A phenylalanine on a loop of the large ribosomal subunit protein bL27 is the landmark of this site, and the starting nanobody gathers both framework and CDR3 side chains around its ring. Every structure and binding outcome described here is computed, not measured.

Target sequence: MAHKKAGGSSRNGRDSEGRRLGVKKFGGEIVVSGNIILRQRGTKYHPGANVGLGKDHTIFATTPGNVKFHKGFRGRMFVSVVAEA

Starting nanobody: QVQLVESGGGLVQAGGSLKVSCAASGRTFSDYDFAWFRQAPGKEREFVSGILPGDLTGYADSVKGRFTISRDNTKNTVSLQMDSLKPEDTAVYYCAAISTDENFGNKAENYDYWGQGTQVTVSS

Numbering runs sequentially along each chain and follows no antibody scheme. The landmark is target F26, which meets binder F47 from the framework and F104 and N106 from CDR3. Binder F104 also lies against target V23 and F69, while its neighbour N103 hydrogen bonds to the target backbone at V67 and F69. Target K71 forms a hydrogen bond with binder T100 and a salt bridge with binder D101. In CDR2, L52 and L56 both rest on target Y45, and the backbone of T57 pairs with that of target V23. This design is the current lead at the outset.

Round 1 examines binding for the K107Y variant, and the predicted result is a large loss relative to the current lead. Binder K107, in CDR3, has no lasting contact with the target, yet with tyrosine there the nanobody cannot be placed reliably. The contacts do not explain the loss, though an effect on the shape of CDR3 is possible.

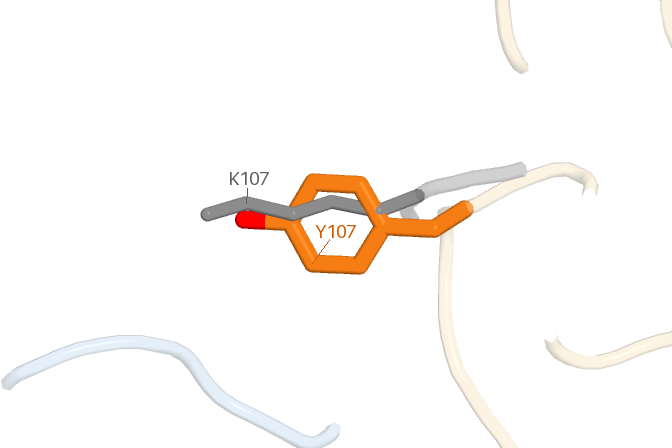
Close-up of K107Y, with the old side chain in gray and the new one in orange; target residues, blue when present, are too distant to be drawn. Only one of the repeated predictions is pictured each time, with dashes for its possible hydrogen bonds; only those that persist from model to model count as bonds in the text.

In round 2, the complex bearing G105T is predicted to be about as tight as that of the current lead. Binder G105, in CDR3, only grazes target F26 and G27. Threonine adds a hydrogen bond to the G27 backbone, and binder L56 picks up target G22. The new bond may simply repay the cost of taking a hydroxyl out of water. Glycine stays.

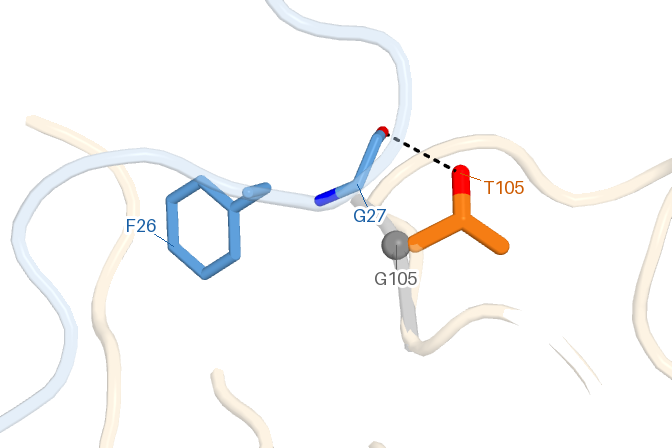
G105T with target F26 and G27.

For N103D, in round 3, predicted affinity falls sharply relative to the current lead. Binder N103 sits against target G27 and K68 and hydrogen bonds to the backbone of V67 and F69, whereas the aspartate variant has no dependable bound arrangement. Aspartate keeps the shape of asparagine but trades its donor group for a negative charge, which probably suits this stretch of backbone poorly.

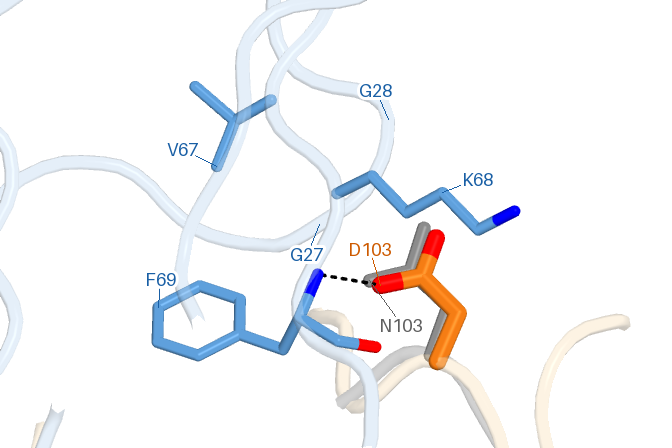
N103D with target G27, G28, V67, K68 and F69.

Round 4 tests Y59Q, and computed binding is on a par with the current lead. Tyrosine and glutamine at this CDR2 position both just brush target F26, so the tyrosine ring seems to contribute little. The mutation is not carried forward.

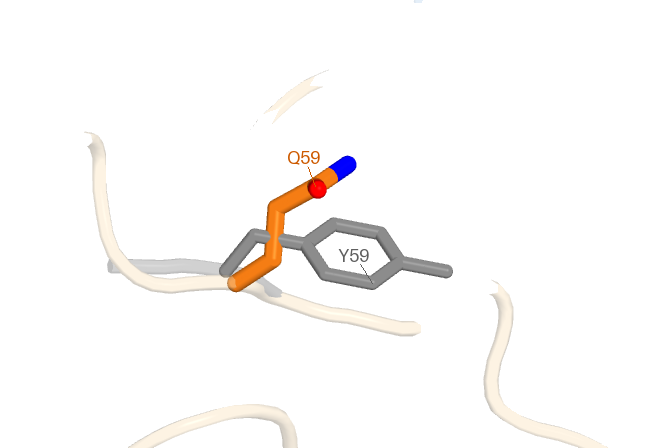
Y59Q, with no target residue near enough to draw.

With G105Q, in round 5, the complex is expected to be far looser than with the current lead. The light contact of glycine with target F26 and G27 gives way to an uncertain binding mode. Since threonine is tolerated here, the trouble is more plausibly the length of glutamine than the loss of glycine itself.

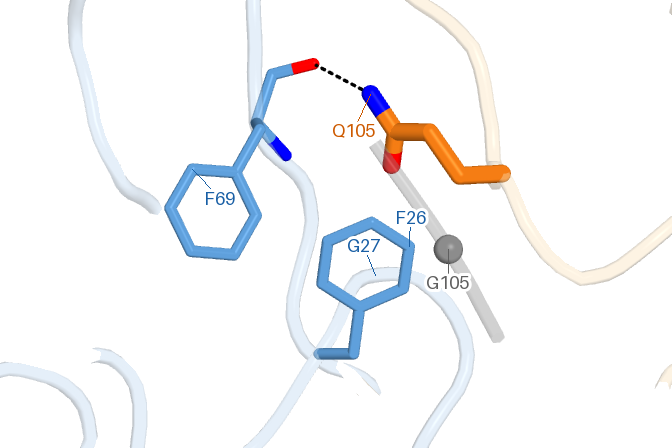
G105Q with target F26, G27 and F69.

For L52R/G58F, in round 6, modelled affinity drops far below that of the current lead. Within CDR2, L52 lies against target Y45 and F69, and G58 skims target V23 and F26. The double mutant finds no convincing position on the target. A charge among aromatic rings could be responsible, as could a bulky ring where there was no side chain, and the two cannot be separated.

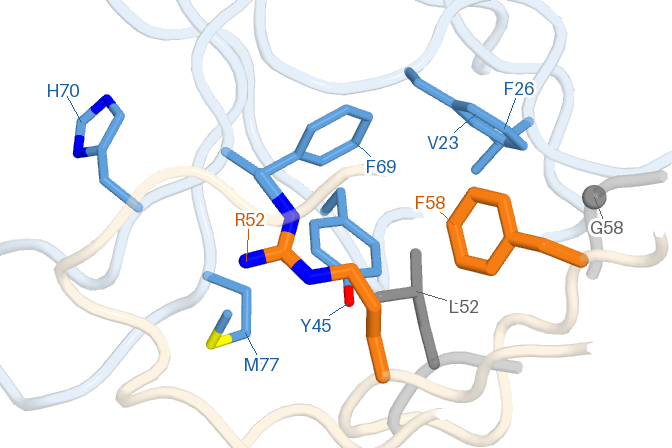
L52R/G58F with target V23, F26, Y45, F69, H70 and M77.

Round 7 looks at P53D, and the prediction is a gain in binding over the current lead. Binder P53, in CDR2, is in marginal contact with target Y45, and the aspartate has no consistent partner at all, so direct contacts do not account for the gain. Replacing proline may let the loop settle more comfortably. The P53D variant becomes the current lead.

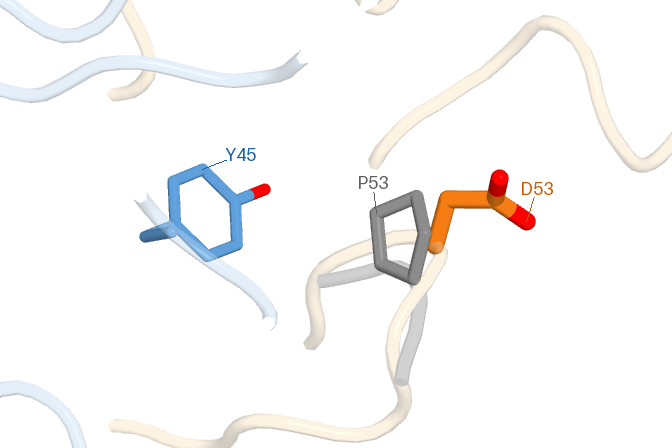
P53D with target Y45.

In round 8, the complex bearing N103Q is predicted to be much looser than that of the current lead. In the lead, binder N103 fits against target G27 and K68 and hydrogen bonds to the F69 backbone. Glutamine offers the same amide one carbon farther out, yet no trustworthy complex emerges. Taken with N103D, this suggests that both the chemistry and the reach of asparagine matter.

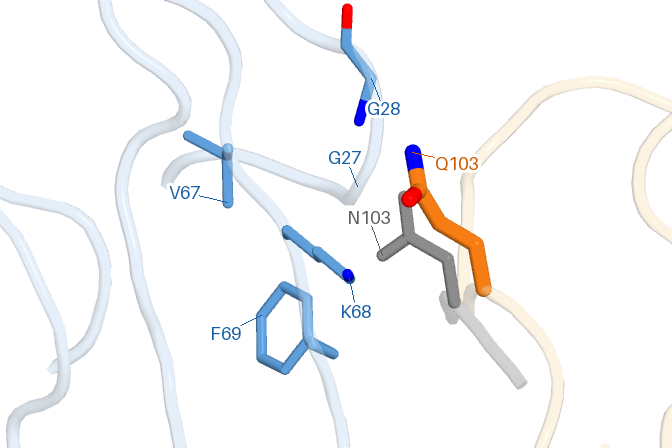
N103Q with target G27, G28, V67, K68 and F69.

For L56D, in round 9, computed affinity falls steeply against the current lead. Binder L56 nestles among target G22, V23, L38 and Y45, and with aspartate the placement of the nanobody becomes doubtful. These surroundings are largely nonpolar, so a carboxylate would presumably shed its water for little return while giving up the packing of leucine.

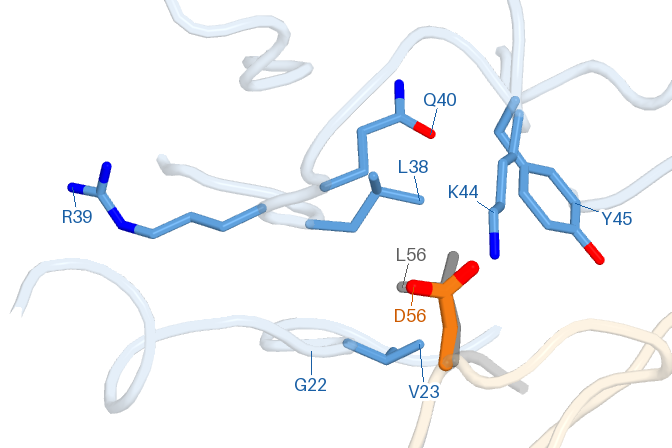
L56D, laid onto the earlier design's pose, with target residues including G22, V23, L38 and Y45.

Round 10 examines T57F, and the predicted result is a loss of binding relative to the current lead. Either residue makes the same main-chain hydrogen bond to target V23, and the ring finds nothing new to lean on. The contacts leave the loss unexplained, although extra bulk may sit awkwardly within CDR2.

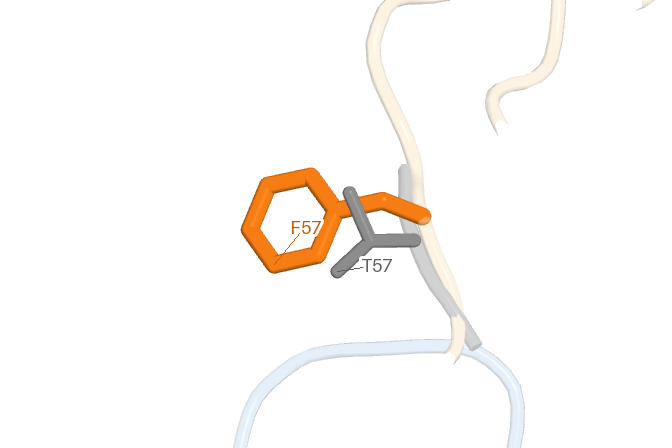
T57F, with no target residue close enough to appear.

With T57A, in round 11, the complex is expected to be tighter than with the current lead. The backbone hydrogen bond to target V23 persists, and binder L52 now reaches V23 as well. Alanine outranks threonine, which outranks phenylalanine, so a small side chain here may help CDR2 lie closer to the target. T57A joins P53D in the current lead.

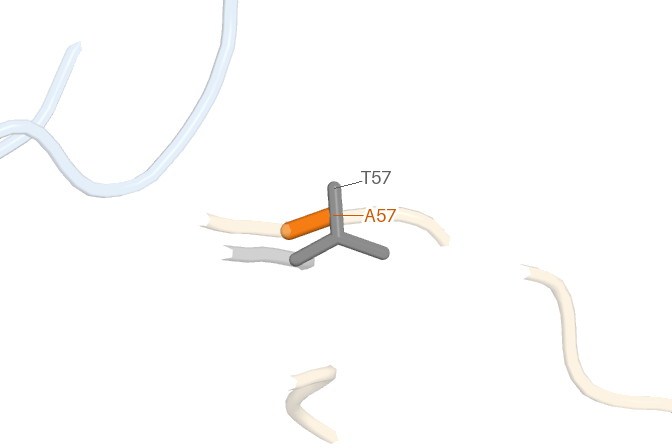
T57A, with no target residue within drawing range.

For Y59N/F104L, in round 12, predicted affinity falls far below that of the current lead. Binder Y59 only brushes target F26, whereas F104 presses against V23, F26 and F69 and pairs its backbone with that of G27. The variant has no well-defined binding mode. Loss of the F104 ring is the likelier cause, given that Y59Q was neutral, but neither mutation is tested alone.

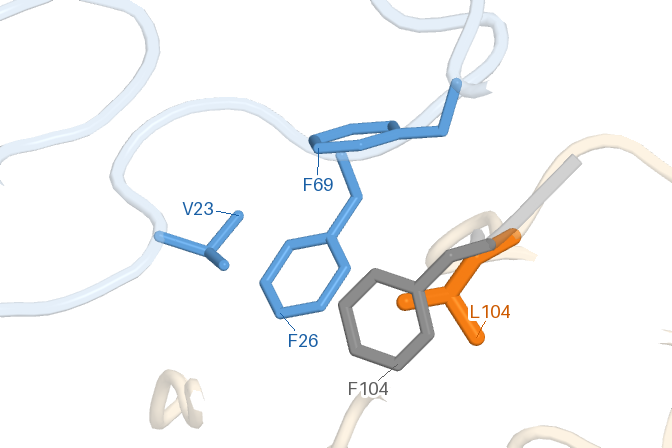
F104L with target V23, F26 and F69.

Round 13 tests L56V/F104T, and the computed result is a large loss of binding relative to the current lead. In this lead, binder L56 contacts target L38, Q40 and Y45, while F104 covers V23, F26 and F69. With both shortened to branched side chains, the nanobody cannot be positioned with confidence. Both patches are probably left underfilled, though the share of each is unknown.

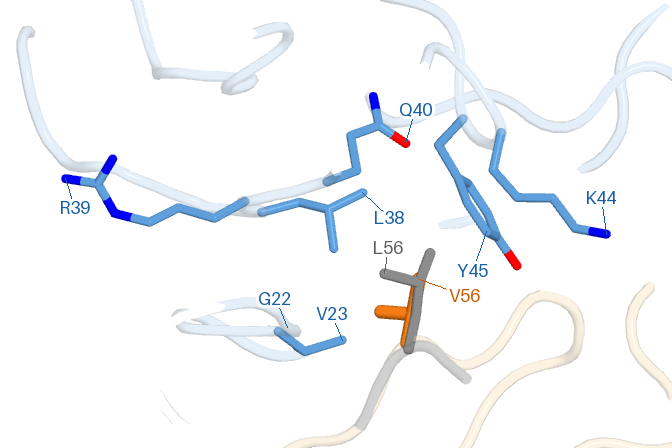
L56V, laid onto the earlier design's pose, with target residues including L38, Q40 and Y45.

Round 14 applies G105Q to the P53D/T57A background, and the complex is predicted to be far looser than with the current lead. This time the glutamine can be located, resting on target G27, where glycine lightly touched F26 and G27. That contact does not explain the loss, but the result agrees with round 5. Accommodating a long side chain may strain the loop that presents binder N103 and F104.

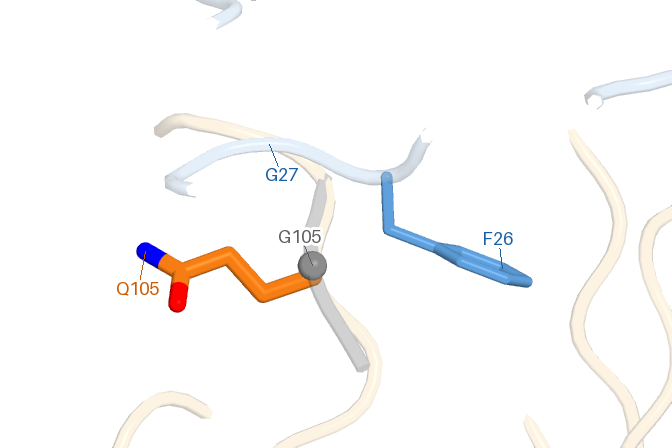
G105Q with target F26 and G27.

For A57T/N103V, in round 15, modelled affinity drops sharply from that of the current lead. Binder A57 pairs with the backbone of target V23, and N103 lies on target G27 and K68 while bonding to the backbone of V67 and F69. The variant yields no reliable complex. Restoring threonine undoes the mutation favored in round 11, and a valine side chain cannot hydrogen bond, so both changes may contribute.

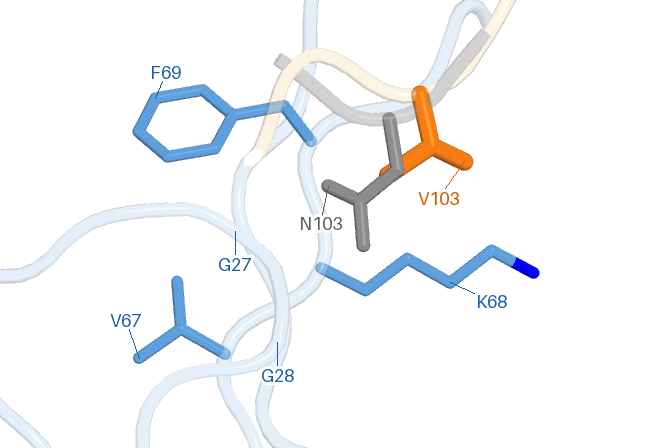
N103V with target G27, G28, V67, K68 and F69.

Round 16 examines D33H/G54I, and the predicted result is a gain in binding over the current lead. Neither original residue has a lasting target contact. In CDR2, I54 now lies against target K44 and Y45, while H33 in CDR1 grazes target Y45 and M77. Nearby, binder D53 gains a hydrogen bond to Y45, binder L56 exchanges Y45 for target G22, and binder T100 regains the contact with M77 that it had at the start. Isoleucine plausibly suits the tyrosine ring and the aliphatic stem of the lysine, but the credit belongs to the pair. Both mutations are kept.

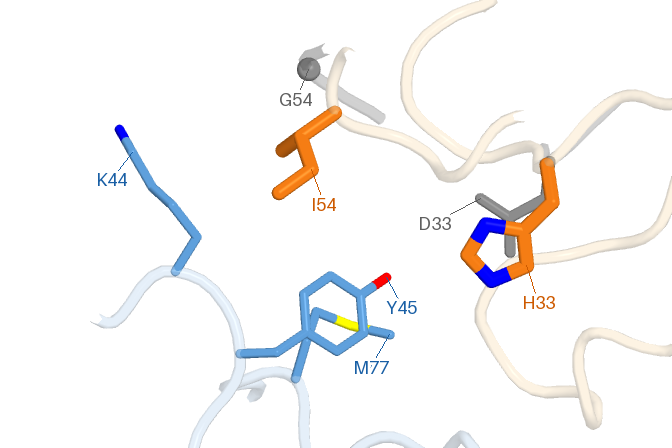
D33H/G54I with target K44, Y45 and M77.

The best design overall is D33H/P53D/G54I/T57A. It is predicted to bind far better than the starting nanobody, and its interface is modelled with confidence.

Final sequence: QVQLVESGGGLVQAGGSLKVSCAASGRTFSDYHFAWFRQAPGKEREFVSGILDIDLAGYADSVKGRFTISRDNTKNTVSLQMDSLKPEDTAVYYCAAISTDENFGNKAENYDYWGQGTQVTVSS

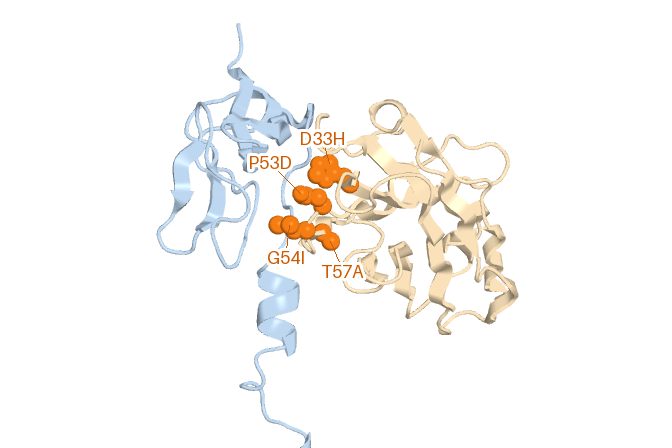
The whole final complex, with the target in pale blue, the binder in pale orange and the side chains that differ from the start as orange spheres.

The predictions favor a binder that keeps its CDR3 contacts intact. Position 103 calls for asparagine, whose short amide meets the target backbone at V67 and F69. Position 104 is best left as phenylalanine against target V23, F26 and F69, although its replacements were tried only in double mutants. Binder F47 and N106 on target F26, and binder T100 and D101 on target K71, appear in both the first and final interfaces but were never varied.

The predicted gains lie in and beside CDR2. The favored arrangement has leucines at 52 and 56 for nonpolar packing, aspartate in place of proline at 53, and a small residue at 57, where the backbone makes the contact. Isoleucine at 54 together with histidine at 33 extends the interface around target Y45.

The predictions argue against aspartate at 56, a bulky ring at 57, glutamine at 105, the L52R/G58F pair, and even close relatives of asparagine at 103. They also disfavor tyrosine at 107, so a position without a target contact is not necessarily free to change.